Fitting a nanobody to a bacterial zinc ribbon protein

The chemical problem at this site is that greasy and polar groups sit side by side. The target, a putative zinc ribbon domain-containing protein from bacteria, presents helices bearing leucine, tyrosine and glutamine next to loops with exposed backbone. A binder has to cover the hydrocarbon while paying for any water it strips from the polar groups. Nothing here has been assayed: all structures and effects on binding are a model's predictions.

Target sequence: MADKCPSCGSCGMPLEKPEDFALGDVTRAYCRYCTDARGELLPYEQVLETNTRYYVQSQGITPDAATRLAQALLADMPAWRGRH

Starting nanobody (VHH): EVQLLESGGGEVQPGGSLRLSCAASGFTISNYLMSWYRQAPGKQREWVSTIIRSGTTVYAESVKGRFTISRDNAKNTLYLQMSSLRAEDTAVYYCAKEKNFFGSLDGSPDENLYWGQGTLVTVKP

Co-folded model of the target and the binder:
Amino acid sequence: MADKCPSCGSCGMPLEKPEDFALGDVTRAYCRYCTDARGELLPYEQVLETNTRYYVQSQGITPDAATRLAQALLADMPAWRGRH
Amino acid sequence: EVQLLESGGGEVQPGGSLRLSCAASGFTISNYLMSWYRQAPGKQREWVSTIIRSGTTVYAESVKGRFTISRDNAKNTLYLQMSSLRAEDTAVYYCAKEKNFFGSLDGSPDENLYWGQGTLVTVKP
Repeated sequence: MADKCPSCGSCGMPLEKPEDFALGDVTRAYCRYCTDARGELLPYEQVLETNTRYYVQSQGITPDAATRLAQALLADMPAWRGRH
Repeated sequence: EVQLLESGGGEVQPGGSLRLSCAASGFTISNYLMSWYRQAPGKQREWVSTIIRSGTTVYAESVKGRFTISRDNAKNTLYLQMSSLRAEDTAVYYCAKEKNFFGSLDGSPDENLYWGQGTLVTVKP
């Protein structure tokens, strides 16, 4: 049986290793990239900006396409569903 | 071991169609963002399309309305249906396993991003 990988409730990142989790704590619902230094979920606009910037900077896609991708990803997530 | 194997490339006349496949092994494609990229000779690699975990699709403007990304989770396979092909679509097409995090503050590519070997699509003049 293929194991289901837990995922970040904010951005959907697969949480494969303890360091992927907020504060390295495998009991947390969010990844280290969607949380602040105290492990608290960042505001939506900041999560959106960071995810958009990642695609622009690391994958070379246009800002408009990166924004659409990030918005589509976040809209389906438990943390953001129905709120933006 | 993560492996991505693209197939389905070939030569086609302008206005023609091709379907690319990407057989994945070593991971479950529905857990990740899966993308197609392409690289034409002498040009930088360019993003084509992404399917996110929920099944929502996003496209580069240059291919929107002509290309369709999809996946078959039971076969662990990603697809790109290409239609209305043009000369500028000539490129090597790559399947990519994206890491679903967008939070790298330094902007460096994640070392876990994986690419296939590519499949060549040539649209004849």

Numbering runs sequentially along each chain, with no antibody scheme. At the start, the binder's CDR2 and framework Trp47 cover target Ile61, Ala65, Leu69, Ala72 and Leu73, its framework Tyr37 hydrogen-bonds to target Gln59, and its CDR3 reaches from target Gly12 and Met13 to Thr50 and Asn51. Every substitution is in the binder, and each mutant is built on and compared with the current lead, initially this starting design.

The first mutant is Thr56Ser/Asn100Tyr. Thr56 in CDR2 grazes target Ala72 and Asp76, while Asn100 in CDR3 lies against target Gly12 and Met13 and hydrogen-bonds to that glycine's backbone. The pair is predicted to be neutral for affinity. Ser56 has no lasting contact, and Tyr100 gives up the hydrogen bond but extends to target Pro14, plausibly an even trade.

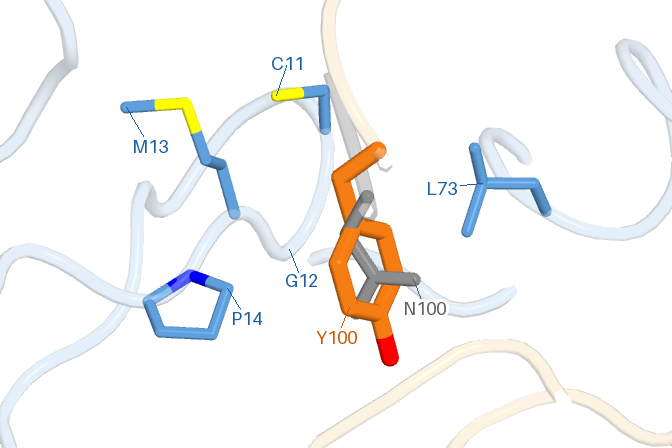
Asn100Tyr near target Gly12, Met13 and Pro14, with the old side chain gray, the new one orange and target residues blue. Here and below, any dashes link polar atoms that lie close in one sampled model; the description keeps to bonds found in a majority of the models.

Leu105Ile/Leu113Val changes two CDR3 leucines, the first skimming target Thr50 and Arg53, the second target Gln59. Predicted affinity is maintained. Ile105 makes no stable contact, Val113 rests on target Gln59, and binder Phe101 picks up target Asn51. Such conservative swaps probably change little of the buried surface.

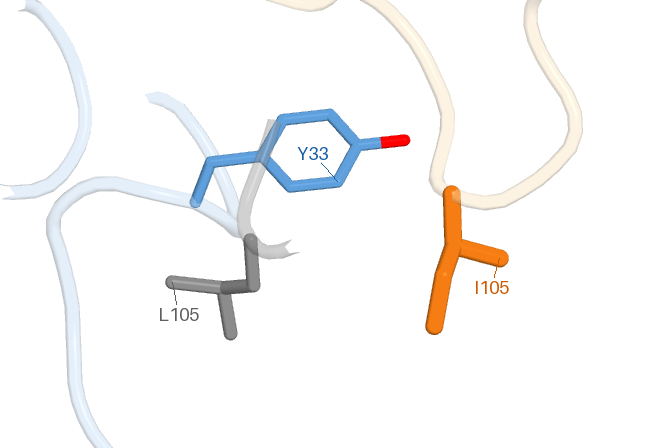
Leu105Ile near target Tyr33, with the old binder laid onto the new pose.

Lys99Met removes a CDR3 charge that only brushes target Met13 and Asp20. The variant is expected to bind on par with the current lead. Met99 sits against target Pro14, binder Leu105 gains target Tyr54, and binder Phe101 loses target Tyr33. The charge seems dispensable in this pose.

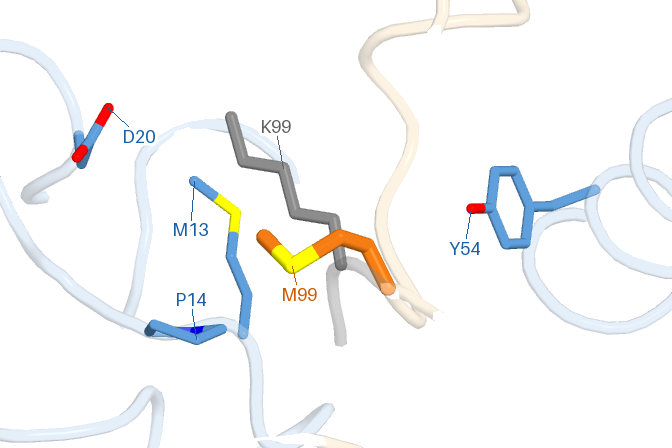
Lys99Met among target Met13, Pro14, Asp20 and Tyr54.

In Leu33Tyr/Lys99Ser/Phe102Ala/Ser104Glu, the original Leu33 of CDR1 rests on target Tyr55 and Phe102 on target Thr50 and Asn51, while Lys99 and Ser104 make glancing contacts. Given these changes, the mutant is expected to equal the current lead. Binder Tyr33 now meets target Leu73 and Ala102 meets target Cys11, with Ser99 and Glu104 still marginal. New hydrogen bonds from binder Gln44 and Thr56, to the target Gly60 backbone and Asp76 respectively, may offset the lost phenyl ring.

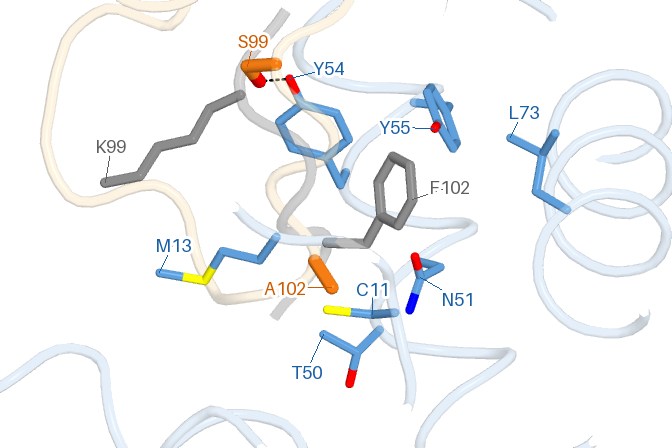
Phe102Ala and Lys99Ser with target Cys11, Thr50, Asn51 and Tyr54.

Ile52Leu/Asn100Glu/Phe101Pro/Ser104Phe alters Ile52, which covers target Ala72 and Leu73, Asn100 at target Gly12, Phe101 on target Met13 and Tyr33, and the lightly engaged Ser104. Introduced together, these have no predicted effect on binding. Leu52 keeps target Leu73, while the Glu100 backbone and Phe104 ring engage target Tyr54. Binder Phe102 gains target Cys11 and Met13, perhaps standing in for its neighbor's missing ring.

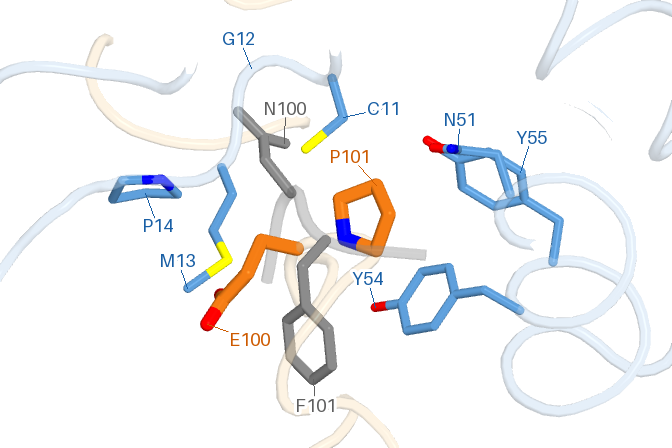
Asn100Glu and Phe101Pro with target Gly12, Met13 and Tyr54.

Asn31Trp/Ser104Leu/Ser108Phe/Leu113Tyr enlarges four side chains. Asn31 in CDR1 grazes target Cys5 and Pro14, Ser104 target Tyr33 and Tyr54, and Leu113 target Gln59, while Ser108 is free. In the model, the set leaves binding as is. Trp31 lies on target Lys4 and Cys5 and bonds to the target Asp3 backbone, Leu104 meets target Ser58, and Tyr113 covers target Gln59. The contacts don't explain why this extra coverage earns nothing.

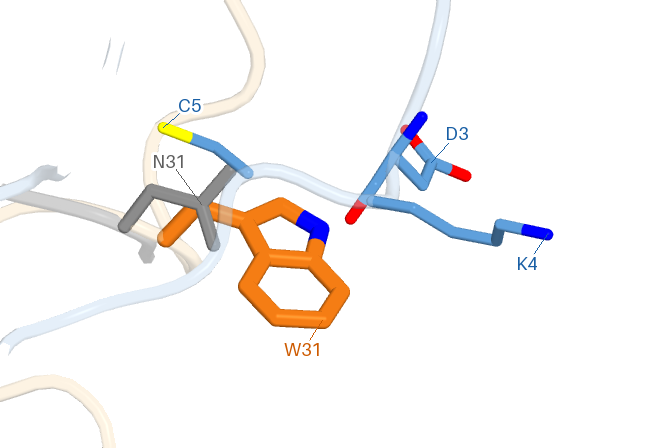
Asn31Trp beside target Asp3, Lys4 and Cys5.

Arg53Gln/Pro109Thr/Asp110Leu/Leu113Thr replaces a CDR2 arginine that hydrogen-bonds to target Ser7, plus three CDR3 residues with little or no contact. The substitutions are computed to be neutral for affinity. Gln53 loses that bond, but binder Lys99 forms a salt bridge with target Glu16 and the binder Tyr59 backbone bonds to target Arg68, which may compensate.

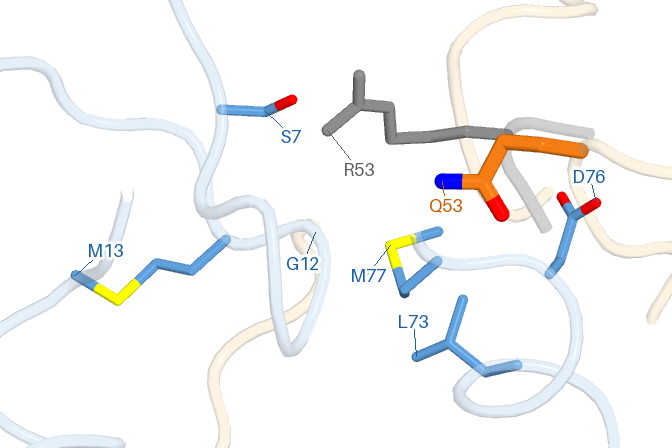
Arg53Gln with target Ser7, Leu73 and Asp76.

Gly107Glu/Ser108Glu puts two acids at CDR3 positions with no regular partner on the target. Modelled affinity holds level. Neither glutamate finds a partner, although binder Phe102 gains target Cys11. This stretch probably faces solvent, where charges stay hydrated at little cost.

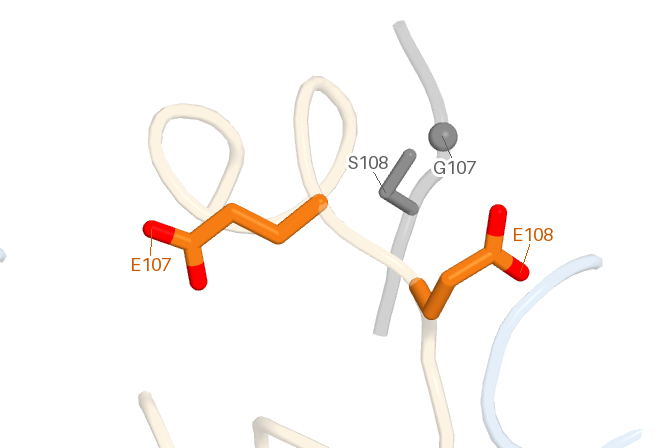
Gly107Glu and Ser108Glu, with the old binder laid onto the new pose and no target residue close enough to draw.

Thr28Ser/Phe101Leu trims a CDR1 threonine that brushes target Ala2 and the ring lying on target Met13 and Tyr33. This variant is predicted to bind about as well as the current lead. Ser28 is free, Leu101 settles on target Asn51, and binder Lys99 again pairs with target Glu16. The loop apparently has more than one comparable way to sit.

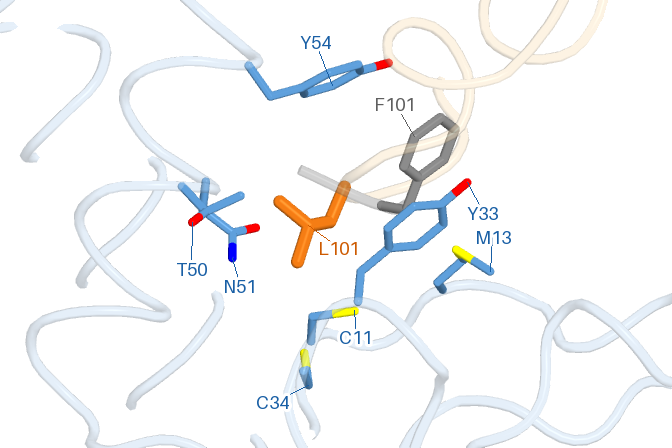
Phe101Leu among target Met13, Tyr33 and Asn51.

Arg53Asn/Leu105Gly shortens the arginine bonded to target Ser7 and removes the side chain skimming target Thr50 and Arg53. With both changes, binding is expected to match the current lead. Neither new residue holds a contact, binder Tyr32 lets go of target Pro14 and Glu16, and binder Ser104 gains target Tyr33. The lost interactions are probably worth little.

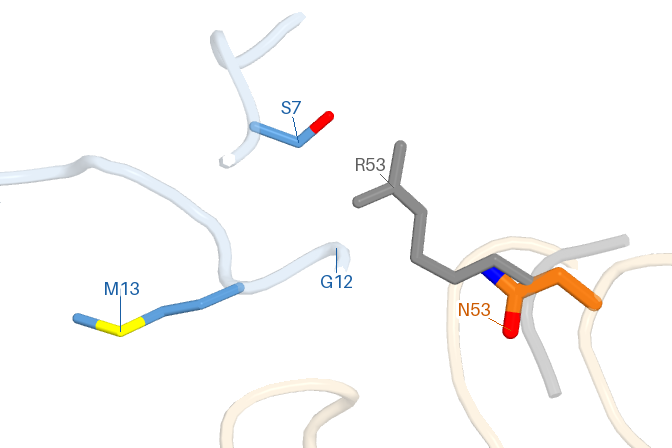
Arg53Asn near target Ser7, Gly12 and Met13.

Arg53Gly/Phe101Pro takes away the same partner of target Ser7, along with the ring on target Met13 and Tyr33. In this binder, the pair has no computed effect on binding. Gly53 is unengaged, Pro101 leans on target Tyr54, and binder Phe102 exchanges target Asn51 for Cys11. Three different replacements now suggest that binder Arg53 is optional.

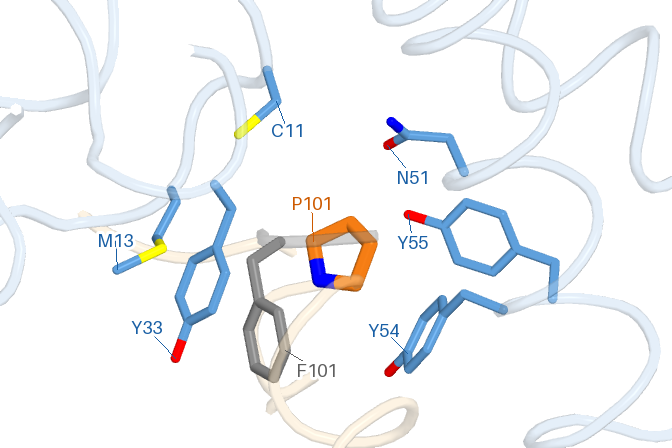
Phe101Pro with target Met13, Tyr33 and Tyr54.

Gly103Asn adds a side chain where CDR3 just reaches target Tyr33. The prediction is that binding stays as it is. Asn103 makes the same faint contact, so there seems to be room for an amide but nothing for it to grip.

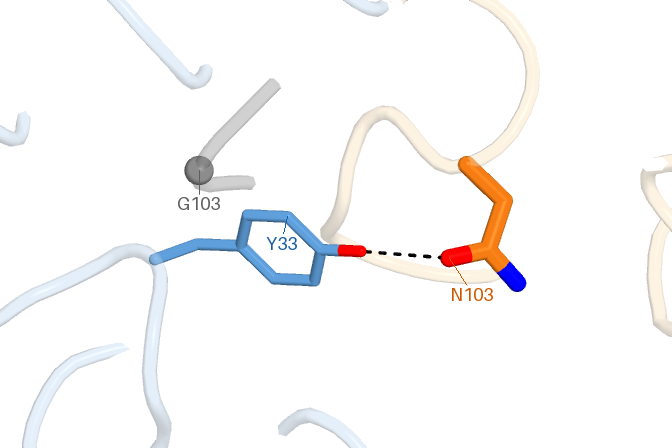
Gly103Asn near target Tyr33, with the old binder laid onto the new pose.

Glu98Met/Ser108Val changes an acid at the base of CDR3, loosely touching target Tyr55 and Gln59, and the free Ser108. The pair is predicted to enhance affinity, and it becomes the current lead. Met98 nestles against both of those target residues and binder Tyr37 adds a bond to the target Gln59 backbone, while binder Tyr32 and Arg53 lose their hydrogen bonds. Val108 has no steady partner, so methionine is the likelier cause, though it is not tested alone. A flexible, uncharged side chain should be much cheaper to bury than a carboxylate.

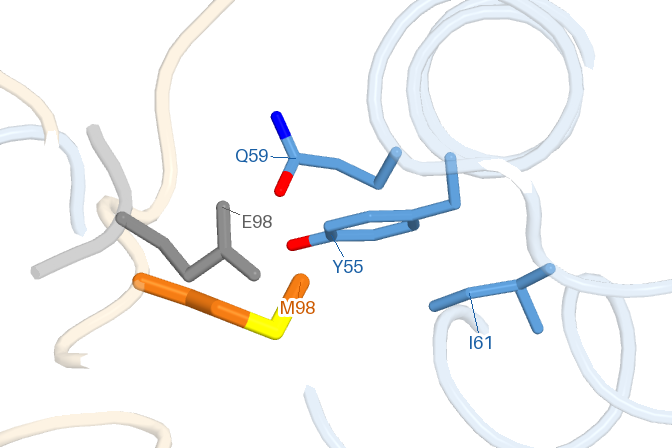
Glu98Met with target Tyr55, Gln59 and Ile61.

On that background comes Leu33Tyr/Lys99Tyr/Phe101Trp/Gly107Lys. Here Leu33 contacts target Tyr55, Leu69 and Leu73, Lys99 grazes target Tyr54 and Tyr55, Phe101 rests on target Met13, and Gly107 is free. Predicted affinity worsens, and the set is dropped. Tyr99 and Trp101 both find contacts, but binder Tyr33 keeps only target Leu73, Lys107 approaches the like charge of target Arg32, and binder Met98 and Tyr37 each lose an interaction with target Gln59. Crowding or repulsion could be responsible, and no single substitution can be blamed.

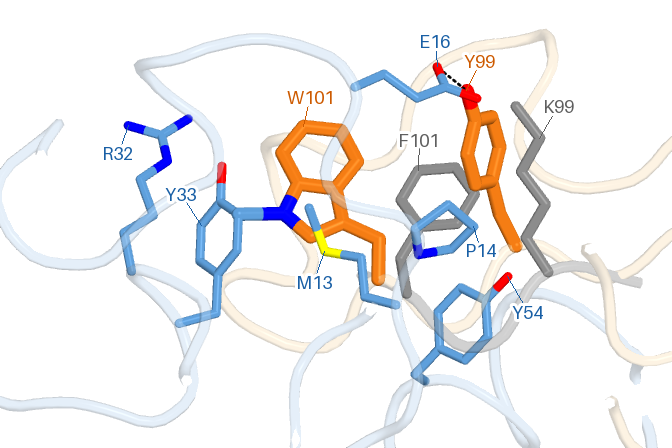
Phe101Trp and Lys99Tyr with target Met13, Pro14, Tyr33 and Tyr54.

Leu113Asn swaps a leucine now lying against target Gln59 for an amide of similar size. The variant is expected to bind more strongly than the current lead, and takes its place. Asn113 hydrogen-bonds to target Gln59, binder Met98 shifts to target Tyr54, and the backbones of binder Thr28 and Ser104 bond to target Asp3 and Ser58. Amide pairing plausibly satisfies the glutamine as leucine cannot. Valine, tyrosine and threonine show no such bond here, though they come in combinations on the starting design.

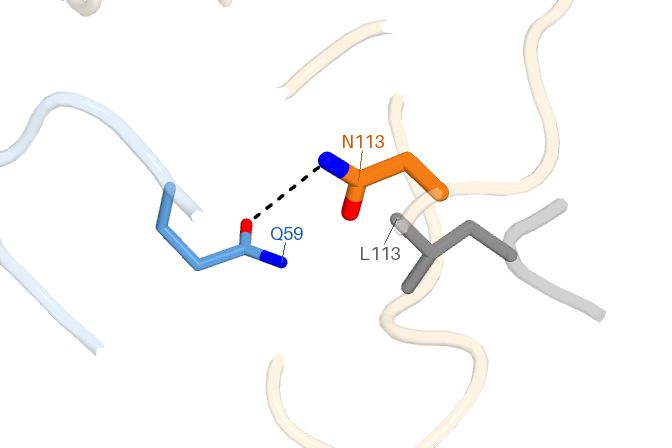
Leu113Asn beside target Gln59.

Val58Phe/Ser104Phe replaces a CDR2 valine on target Ala65 and Leu69 and the serine whose backbone bonds to target Ser58. Given the two rings, the mutant is expected to equal the current lead, which stays. The pose shifts, with Phe58 on target Arg68 and Leu69 and Phe104 on target Tyr54. Contacts lost at target Asp3, Thr50 and Ala72 may cancel the gains.

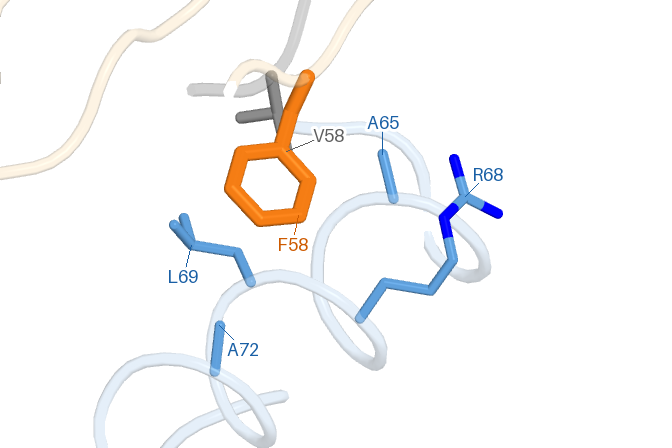
Val58Phe with target Ala65, Arg68, Leu69 and Ala72.

Ile29Ser/Thr57Lys/Val58Phe/Asn100Arg spans all three CDRs. Ile29 has no stable contact, Thr57 brushes target Arg68, Val58 covers target Ala65 and Leu69, and the Asn100 backbone now bonds to target Tyr54. When introduced, the set improves modelled binding and becomes the current lead. Arg100 hydrogen-bonds to the backbones of target Cys11 and Leu73 while lying along target Gly12 and Leu73. Phe58 again covers target Arg68 and Leu69, Ser29 and Lys57 are unengaged, and binder Met98 regains target Tyr55 and Gln59. Arginine has the reach and donors to bridge two carbonyls, unlike the tyrosine or glutamate tried earlier, so it is a plausible contributor, but its share is not isolated.

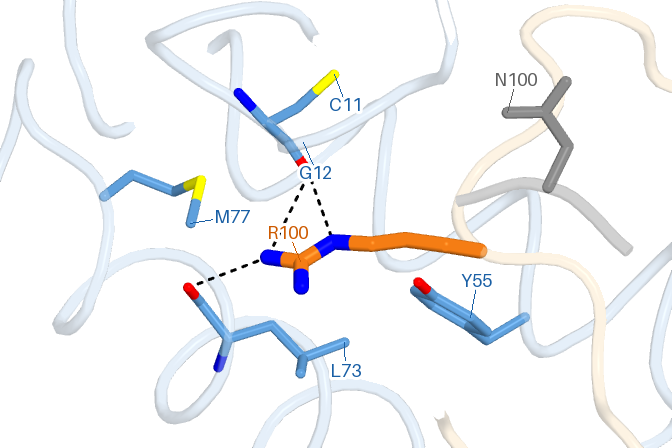
Asn100Arg with target Cys11, Gly12 and Leu73, the old binder laid onto the new pose.

Lys99Trp replaces a lysine that in this lead forms a salt bridge with target Glu16 and a backbone hydrogen bond to target Tyr54. The substitution weakens predicted binding and is not kept. Trp99 lies on target Pro14 and its backbone bonds to target Gln59, but binder Tyr37 loses a bond to that glutamine and binder Met98 leaves target Tyr55 and Ile61. Since methionine and serine are tolerated here in the starting design, disruption by a bulky ring may matter as much as the lost charge.

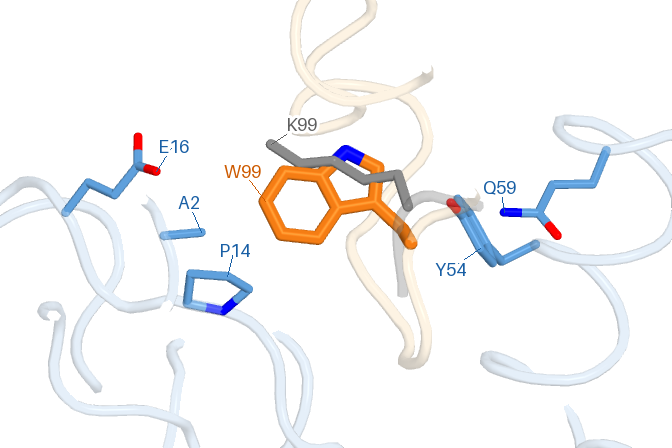
Lys99Trp with target Pro14, Glu16, Tyr54 and Gln59.

The best design overall carries Ile29Ser/Thr57Lys/Val58Phe/Glu98Met/Asn100Arg/Ser108Val/Leu113Asn. It is predicted to bind far better than the start, with moderate confidence in the modelled interface.

Final sequence: EVQLLESGGGEVQPGGSLRLSCAASGFTSSNYLMSWYRQAPGKQREWVSTIIRSGTKFYAESVKGRFTISRDNAKNTLYLQMSSLRAEDTAVYYCAKMKRFFGSLDGVPDENNYWGQGTLVTVKP

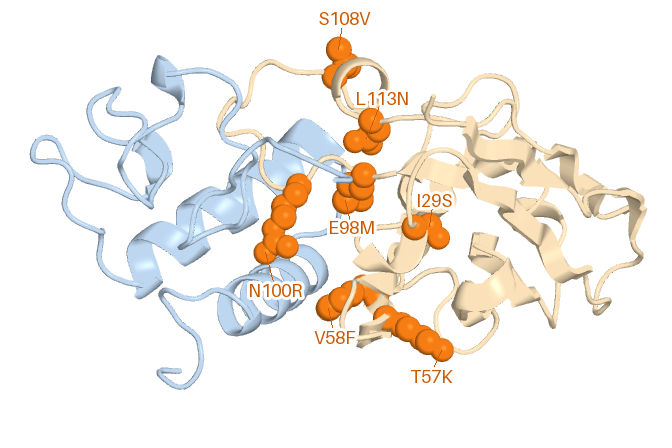
The whole final complex, target pale blue and binder pale orange, with side chains that differ from the start as orange spheres.

What the predictions favor is a binder that surrounds target Gln59 with suitable partners: an uncharged, flexible Met98 that also covers target Tyr55 and Ile61, plus hydrogen bonds from Tyr37 and a short amide at 113. They also favor the combination that includes Arg100, a long donor linking the target's Cys11 loop to the helix at its Leu73.

Hydrophobic coverage comes from binder Leu33, Trp47, Ile52 and Phe58, over target Tyr55, Ile61 and the Ala65 to Leu73 helix face. Binder Phe101, Phe102 and Leu105 gather around target Tyr54, although all three tolerate replacement in the starting design. Position 99 is best left slender, with lysine able to reach target Glu16.

The predictions argue against a large aromatic at binder position 99 and against changes that loosen Tyr37 and Met98 together. They give little reason to pursue binder Arg53's hydrogen bond, or to add bulk or charge at peripheral positions such as 31, 103, 107 and 108.